User: The target is a cupin domain protein from Mycobacteriales, annotated as an (S)-ureidoglycine aminohydrolase, possibly just one domain of it. The binder is a nanobody, numbered sequentially along its chain.

Target: MTHIPAPAEMEPTPIVGATILSGEPKAAGSILYSTPDGRGTVGLFSCTPGKFRFTLEAEEFTHLLAGHIVIETDAGETIDATAGDTYILPAGQSMLIDIRETITDVYLSWSDA

Starting binder: QVQLVESGGGLVQAGDSLRLSCAASGRGVNNYRMGWFRQAPGKERERVASISASGGSTDYADSVKGRFTISRDNAKRTLYLQMNTLKPEDTAVYYCAAYLARFSYYWGQGTQVTVSS

Predicted structure:
Amino acid sequence: MTHIPAPAEMEPTPIVGATILSGEPKAAGSILYSTPDGRGTVGLFSCTPGKFRFTLEAEEFTHLLAGHIVIETDAGETIDATAGDTYILPAGQSMLIDIRETITDVYLSWSDA
Amino acid sequence: QVQLVESGGGLVQAGDSLRLSCAASGRGVNNYRMGWFRQAPGKERERVASISASGGSTDYADSVKGRFTISRDNAKRTLYLQMNTLKPEDTAVYYCAAYLARFSYYWGQGTQVTVSS
């Protein structure tokens, strides 16, 4: 059994590989747990308002703790989410991220073999 | 903890080839998607190429397609970047990366590649 206490603060995190389209989104995060084999990672993330495009390297479960975010994939799928929502983000698709109110989320990322 | 150490950088002439290597260590390192990024002075770090854990899937930035080849040897825990037909605009510090999650990577220290005209 592993207890992971709530972190007092999160580290600023550059949005590597993203193309900023508007605003000045500022991200921060904390890695809470990684499996010993490297296949799974759980983290906390926050990001202030802004719009950017990026592609996830791995499939990702996300539970939104606060804020308002709209996500559109290049395939035309759309998520409009607020606190309490849960969604699965695909790997390898370009996504348009529109953060309308500062978000905080918890996520699980996993790699396929 | 994953640790990454790049090697193979140097000063070359336009049109030359260069091969970068990245020695990877740490628990489960063969299960990580890995990649090469580069950062030129005054510019943001950009992805050059990525490769799946098994090596079966690769992806490249448009600016390097057809000239650069990413590969990995999991038995040796080594990632490679073969860079052919080098151009002055390829001049940058090249970073080996292992993808952790979201926007988080394990990074190497970087190796300088300088291409003179």

What is the site like?

Model: The target offers nonpolar residues such as Ile15, Val16, Ile31, Phe45 and Phe54, alongside acidic Glu57, Glu60 and Asp105. The binder's CDR3 loop covers much of this, while CDR1 meets the target loop from Pro36 to Arg39. All structures and binding effects here are computed rather than measured. Each trial is compared with the parent sequence, the best design up to that point.

User: The binder's Tyr99, in CDR3, rests against target Glu57 and Ala58. Should p.Tyr99Trp bind worse than the parent sequence?

Model: Yes, it is predicted to bind worse. Tryptophan only grazes Glu57, and CDR1 loses contacts with target Gly38, Arg39 and Ser111. The larger ring may fit poorly and shift the binder.

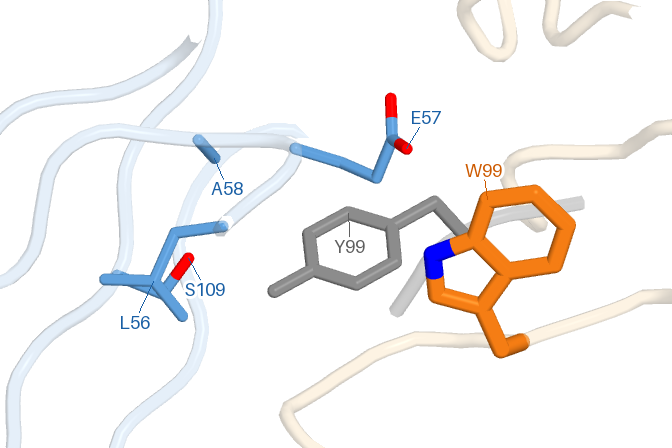
The change p.Tyr99Trp near target Glu57 and Ala58, with the old side chain gray, the new one orange and target residues blue. In every panel, a dashed line is a polar contact in that particular model; some don't hold up in repeat predictions, and the text doesn't count them.

User: Ala101 in CDR3 sits against target Thr41 and Tyr107. Claim: p.Ala101His makes a better binder. Agree or disagree?

Model: Disagree; predicted binding is worse. Histidine touches Ile31 and Thr41 but leaves Tyr107, and the binder's neighboring Leu100 loses Ile31. The space probably suits something small.

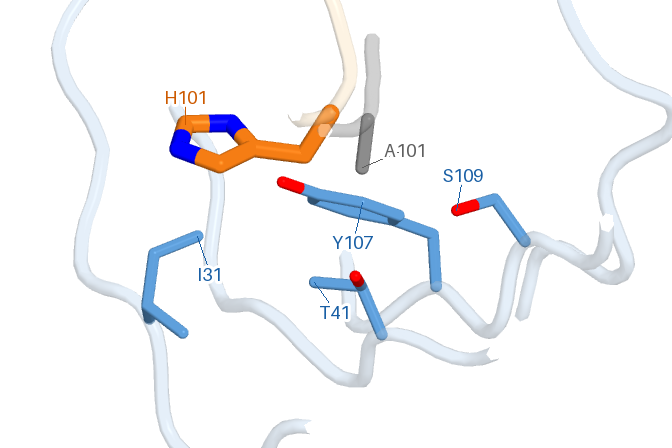
The change p.Ala101His with target Ile31, Thr41 and Tyr107.

User: Arg102 in CDR3 lies against target Phe45, Glu60 and Tyr107, forms salt bridges with Glu60 and Asp105, and hydrogen-bonds to Thr62. How does p.Arg102Lys affect binding?

Model: It leaves predicted binding about as is, so arginine stays. Lysine keeps the packing and salt bridges, giving up the Thr62 bond. A long, positively charged side chain seems to be what counts.

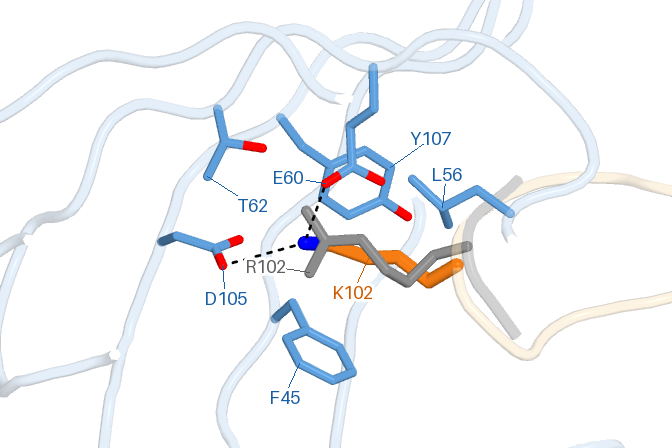
The change p.Arg102Lys with target Phe45, Glu60, Thr62, Asp105 and Tyr107.

User: Asn31 in CDR1 hydrogen-bonds with target Asp37, Arg39 and Ser111, while Tyr99 touches Glu57 and Ala58. Is p.Asn31Arg + p.Tyr99Lys predicted to be the better binder?

Model: No, predicted worse, with no reliable pose to read contacts from. Arginine might repel target Arg39, and lysine lacks tyrosine's ring, but their effects cannot be separated.

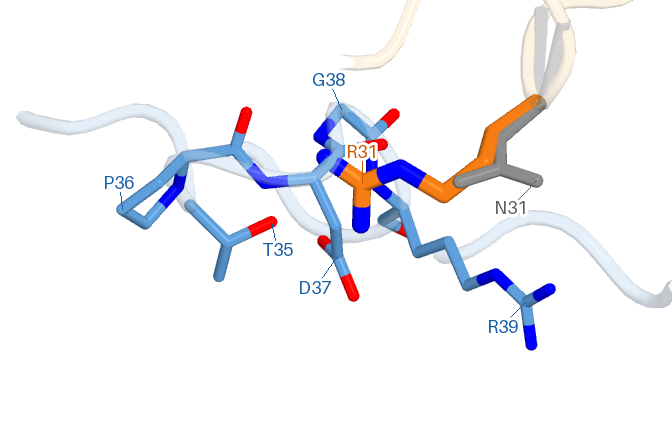
The change p.Asn31Arg near target Asp37 and Arg39, with the variant laid onto the parent's pose.

User: Ser54 in CDR2 just brushes target Ala113. With p.Ser54Phe, does the binder become less sticky?

Model: No, it is expected to be about equally sticky, and serine stays. The ring leans on Ala113 and the binder's Ser52 gains a bond to that residue's backbone, but Leu100 loses target Thr41. These may roughly cancel.

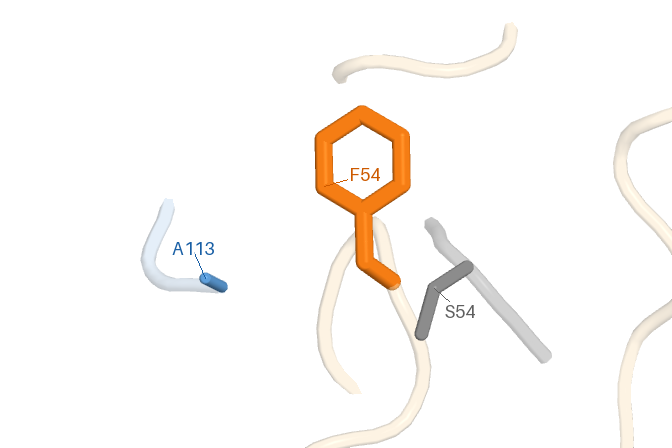
The change p.Ser54Phe beside target Ala113.

User: Back to the binder's Ala101, against target Thr41 and Tyr107. Is binding worse or better with p.Ala101Tyr?

Model: Far worse in the prediction, and no dependable pose emerges. Taken with histidine, this suggests there is too little room for a ring.

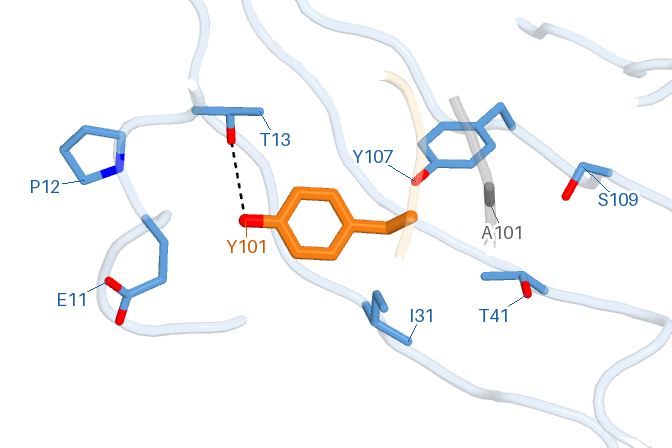
The change p.Ala101Tyr with target Ile31, Thr41 and Tyr107.

User: Leu100 in CDR3 nestles against target Ile31 and Thr41. Should p.Leu100Asn bind worse?

Model: No, it should bind about the same by prediction, so leucine stays. The packing goes, but a backbone hydrogen bond to Thr41 appears. Leucine's nonpolar contact seems dispensable.

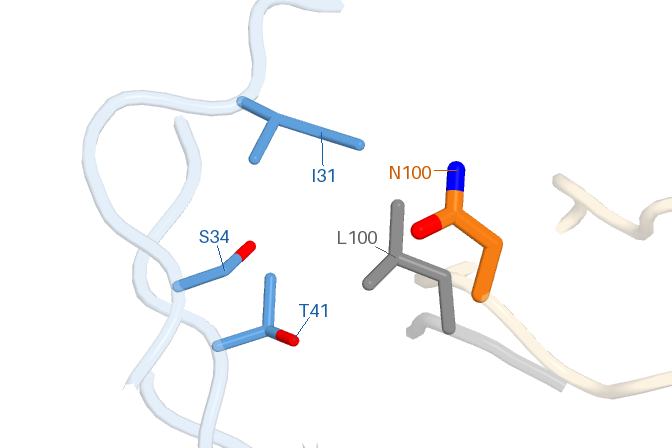
The change p.Leu100Asn with target Ile31, Ser34 and Thr41.

User: The binder's Arg102 pairs with target Glu60 and Asp105. Claim: p.Arg102Asp improves on the parent sequence. Agree or disagree?

Model: Disagree; computed binding is worse, and the pose is uncertain. The likely cause is a negative charge facing acidic residues that a positive one complemented.

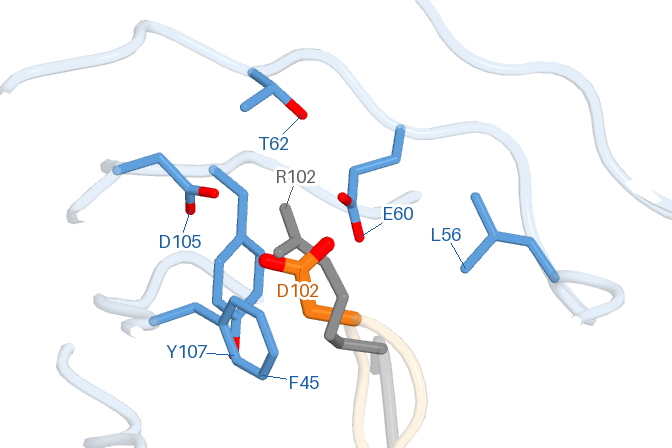
The change p.Arg102Asp with target Glu60, Thr62 and Asp105.

User: Ser104 in CDR3 hardly reaches target Ile31. What does p.Ser104Tyr do to binding?

Model: It boosts predicted binding, and this variant becomes the parent sequence. Tyrosine lies against Thr13, Gly29 and Ile31 and hydrogen-bonds to the backbone of Gly29. It probably covers surface that serine is too short to use, outweighing the binder's loss of packing between its Arg102 and target Glu60.

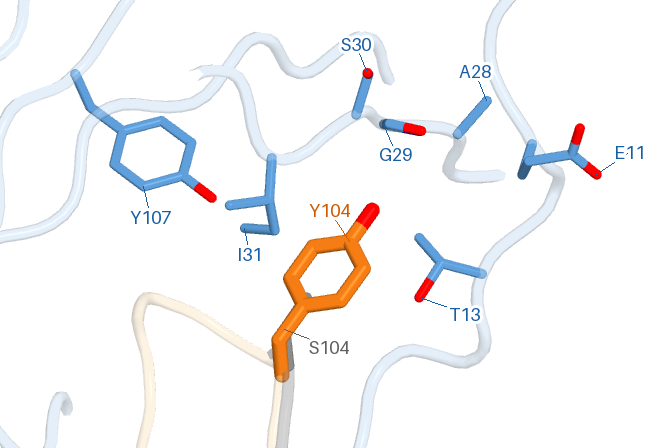
The change p.Ser104Tyr with target Thr13, Gly29 and Ile31.

User: In this parent, the binder's Ser54 hydrogen-bonds to the backbone of target Ala113. Is p.Ser54Asn predicted to be better?

Model: No, predicted comparable, and it is not kept. Asparagine makes no lasting contact. Since phenylalanine is also neutral, this position at the target's chain end seems to matter little.

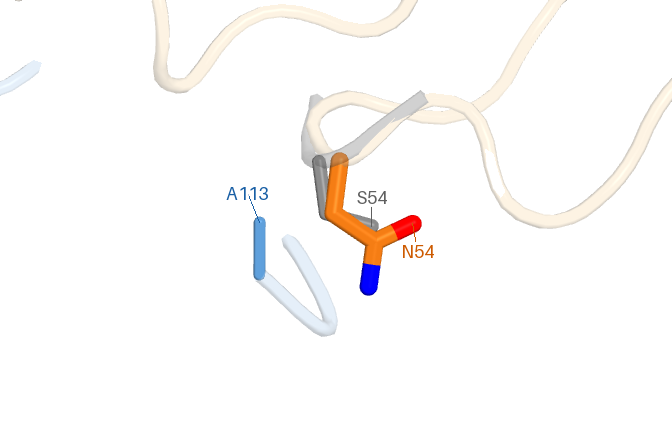
The change p.Ser54Asn beside target Ala113.

User: The binder's Leu100 still touches target Ile31 and Thr41. Does p.Leu100His make it less sticky?

Model: Yes, less sticky as modelled. Histidine keeps those contacts and adds a hydrogen bond to Ser34, while the binder's Arg33 loses a salt bridge with target Asp112. The local contacts don't explain the drop. Asparagine is tolerated, so ring shape is a likelier culprit than polarity.

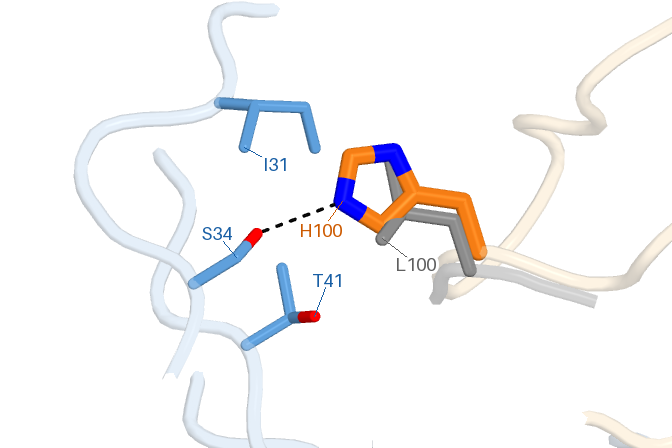
The change p.Leu100His with target Ile31, Ser34 and Thr41.

User: The binder's Arg102 touches target Phe45 and Tyr107 and bonds with Glu60, Thr62 and Asp105. Is binding worse or better with p.Arg102Thr?

Model: Worse, the prediction says. Threonine touches Phe54 and Leu56 instead and hydrogen-bonds to Glu60. Being short and neutral, it cannot form the salt bridges, and contacts gained elsewhere apparently fail to compensate.

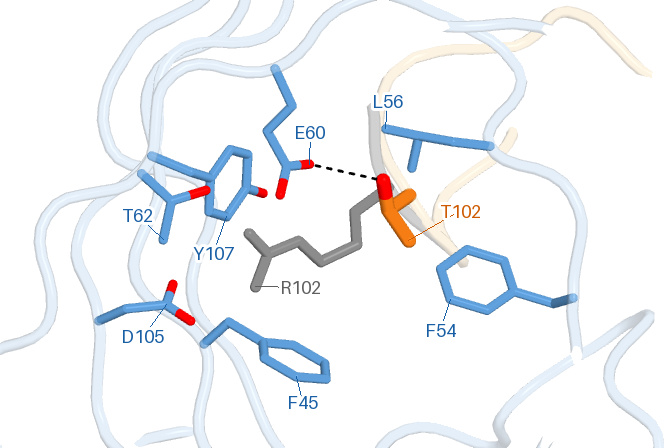
The change p.Arg102Thr with target Phe54, Leu56, Glu60 and Asp105.

User: Arg33 in CDR1 lies against target Glu57, bonds to its backbone and forms a salt bridge with Asp112. Should p.Arg33Lys bind worse?

Model: No, predicted binding is about the same, so arginine stays. Lysine pairs with Glu57 instead of Asp112, while the binder's framework Arg47 loses its own bridge to Glu57. The charges appear to trade partners with little net effect.

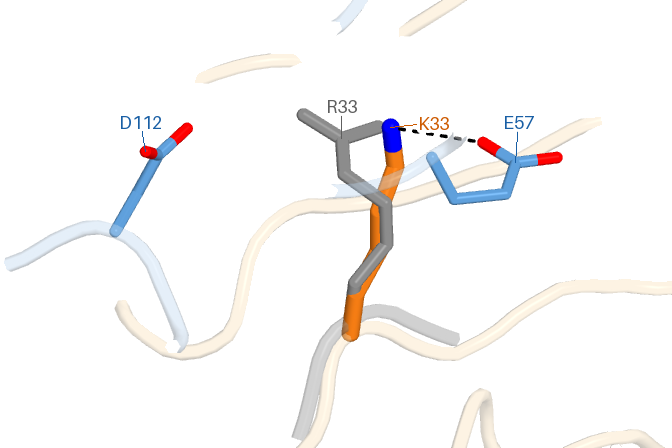
The change p.Arg33Lys with target Glu57 and Asp112.

User: Tyr105 in CDR3 rests on target Val16 and Glu57 and hydrogen-bonds to the latter. Claim: p.Tyr105Lys is a better binder. Agree or disagree?

Model: Disagree; it is predicted to bind far worse, with no trustworthy pose. Tyrosine can cover nonpolar Val16 while bonding to Glu57, and a flexible positive side chain probably cannot do both.

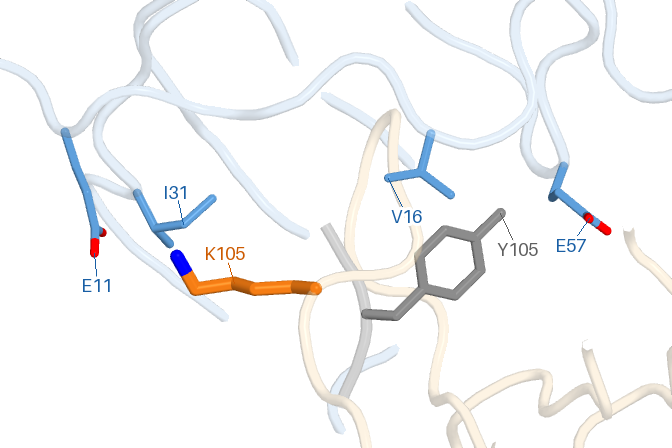
The change p.Tyr105Lys with target Val16 and Glu57.

User: Tyr32 in CDR1 touches target Gly38. How does p.Tyr32Arg alter binding?

Model: It strengthens predicted binding and joins the parent sequence. The contacts don't show why: arginine still touches Gly38, and the binder's Arg33 loses bonds to target Glu57 and Asp112. Longer-range attraction to this acidic surface is one possibility.

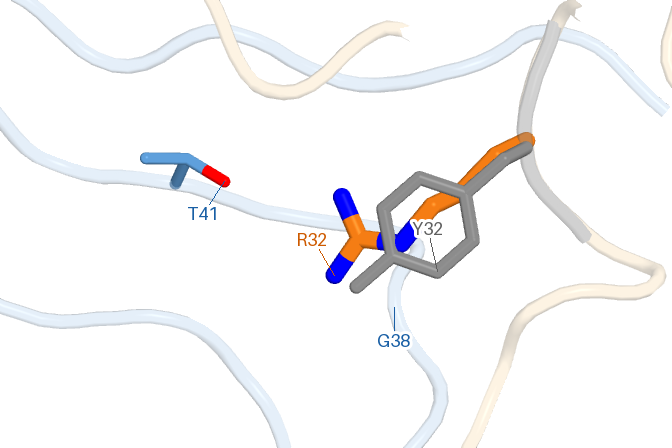
The change p.Tyr32Arg with target Gly38 and Thr41.

User: In CDR2, Ala53 scarcely meets target Asp112, and Asp59 has no stable contact. Is p.Ala53Tyr + p.Asp59Arg predicted to be the better binder?

Model: Yes, predicted better, and both are carried forward. Tyr53 lies along target Ser111, Asp112 and Ala113, with a hydrogen bond between its backbone and that of Asp112. Arg59 forms a salt bridge with Glu57, bonds to its backbone and touches Ala91 and Gly92. The binder's Arg33 also regains Asp112. Broader coverage and better charge matching are both plausible reasons, but neither change is tested alone.

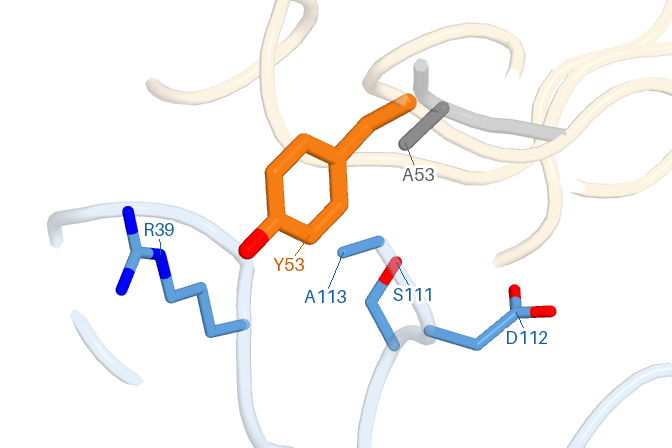
The change p.Ala53Tyr with target Ser111, Asp112 and Ala113.

User: The binder's Ser52 now touches target Asp112 and Ala113, bonding to the latter's backbone, and Tyr104 covers Thr13, Gly29 and Ile31. With p.Ser52Phe + p.Tyr104Ser, does it become less sticky?

Model: Yes, far less sticky in the prediction. Phe52 finds no consistent contact, Ser104 only skims Thr13, and the binder's Arg33 loses target Ser111 and Asp112. Undoing the earlier tyrosine gain probably contributes, but the share due to phenylalanine is unknown.

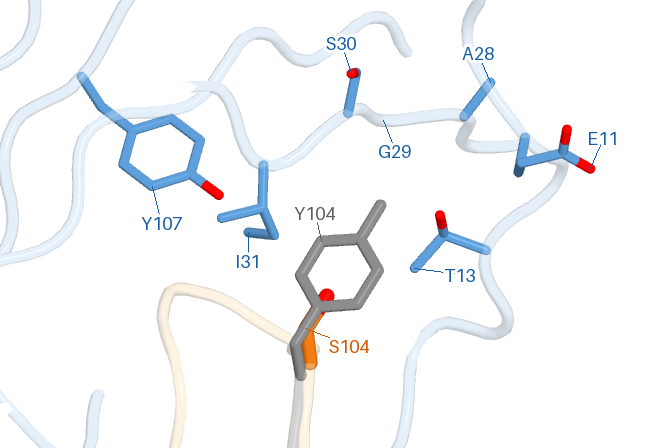
The change p.Tyr104Ser with target Thr13, Gly29 and Ile31.

User: In the current parent, the binder's Arg102 still bridges to target Glu60 and Asp105. Is binding worse or better with p.Arg102Asp in this setting?

Model: Worse again, as computed. This time there is a pose: aspartate touches Phe45, Glu60 and Tyr107, but the salt bridges are gone and its charge sits close to that of Glu60. This supports repulsion as part of the cost.

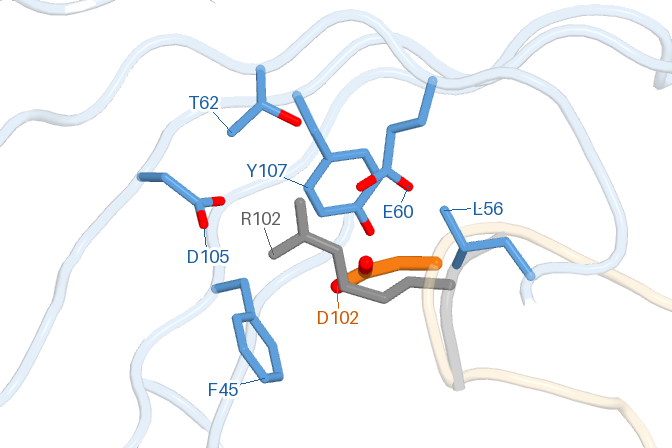
The change p.Arg102Asp with target Phe45, Glu60, Asp105 and Tyr107.

User: Gly28 in CDR1 lightly touches target Pro36, Asp37 and Gly38. Should p.Gly28Asn bind worse than the parent sequence?

Model: No, it is expected to bind about the same and is not kept. Asparagine bonds to the backbone of Pro36 and rests against Asp37 and Gly38. However, the binder's Arg27 loses target Pro36 and Leu100 loses Thr41, which may offset the gain.

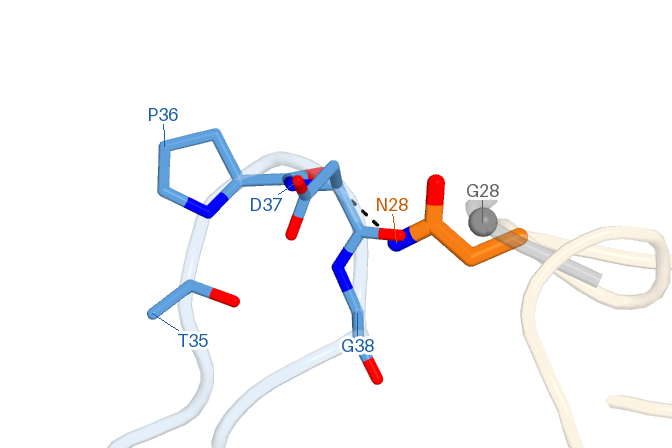
The change p.Gly28Asn with target Pro36, Asp37 and Gly38.

User: Which design comes out best overall?

Model: The one carrying p.Tyr32Arg + p.Ala53Tyr + p.Asp59Arg + p.Ser104Tyr. It is predicted to bind far better than the start, with a confidently modelled interface.

Final binder: QVQLVESGGGLVQAGDSLRLSCAASGRGVNNRRMGWFRQAPGKERERVASISYSGGSTRYADSVKGRFTISRDNAKRTLYLQMNTLKPEDTAVYYCAAYLARFYYYWGQGTQVTVSS

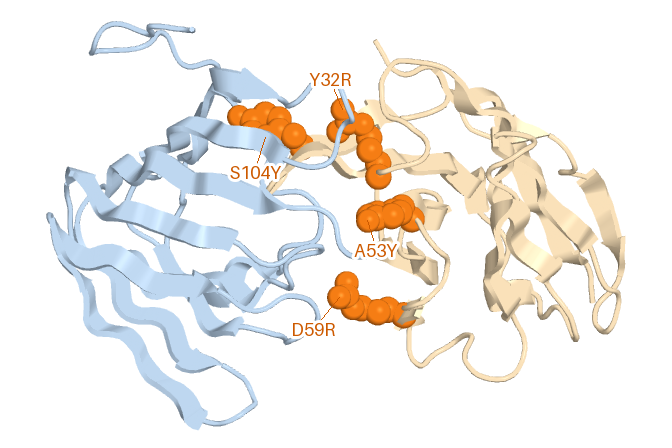
The whole final complex, with the target pale blue, the binder pale orange and side chains that differ from the start as orange spheres.

User: What does this target want from a binder?

Model: The predictions favor an interface built on CDR3. Binder position 102 needs a long positive side chain, arginine or lysine, for target Glu60 and Asp105. Position 101 does best small. Tyrosine is favored at 99 and 105, beside target Glu57, and at 104, over Thr13, Gly29 and Ile31. The binder's Phe103 sits against target Ile15, Phe45 and Phe54, though no trial tests it.

Outside CDR3, the predictions favor arginine at binder position 32 and the pairing of Tyr53 with Arg59, which reach the target's chain end and Glu57 respectively. Position 33 accepts arginine or lysine, while 28 and 54 tolerate the changes tried.

They disfavor rings at 101, histidine at 100, tryptophan at 99, lysine at 105, and acidic or short side chains at 102. Extra positive charge is not always favored, and a new contact may bring nothing when others are lost with it.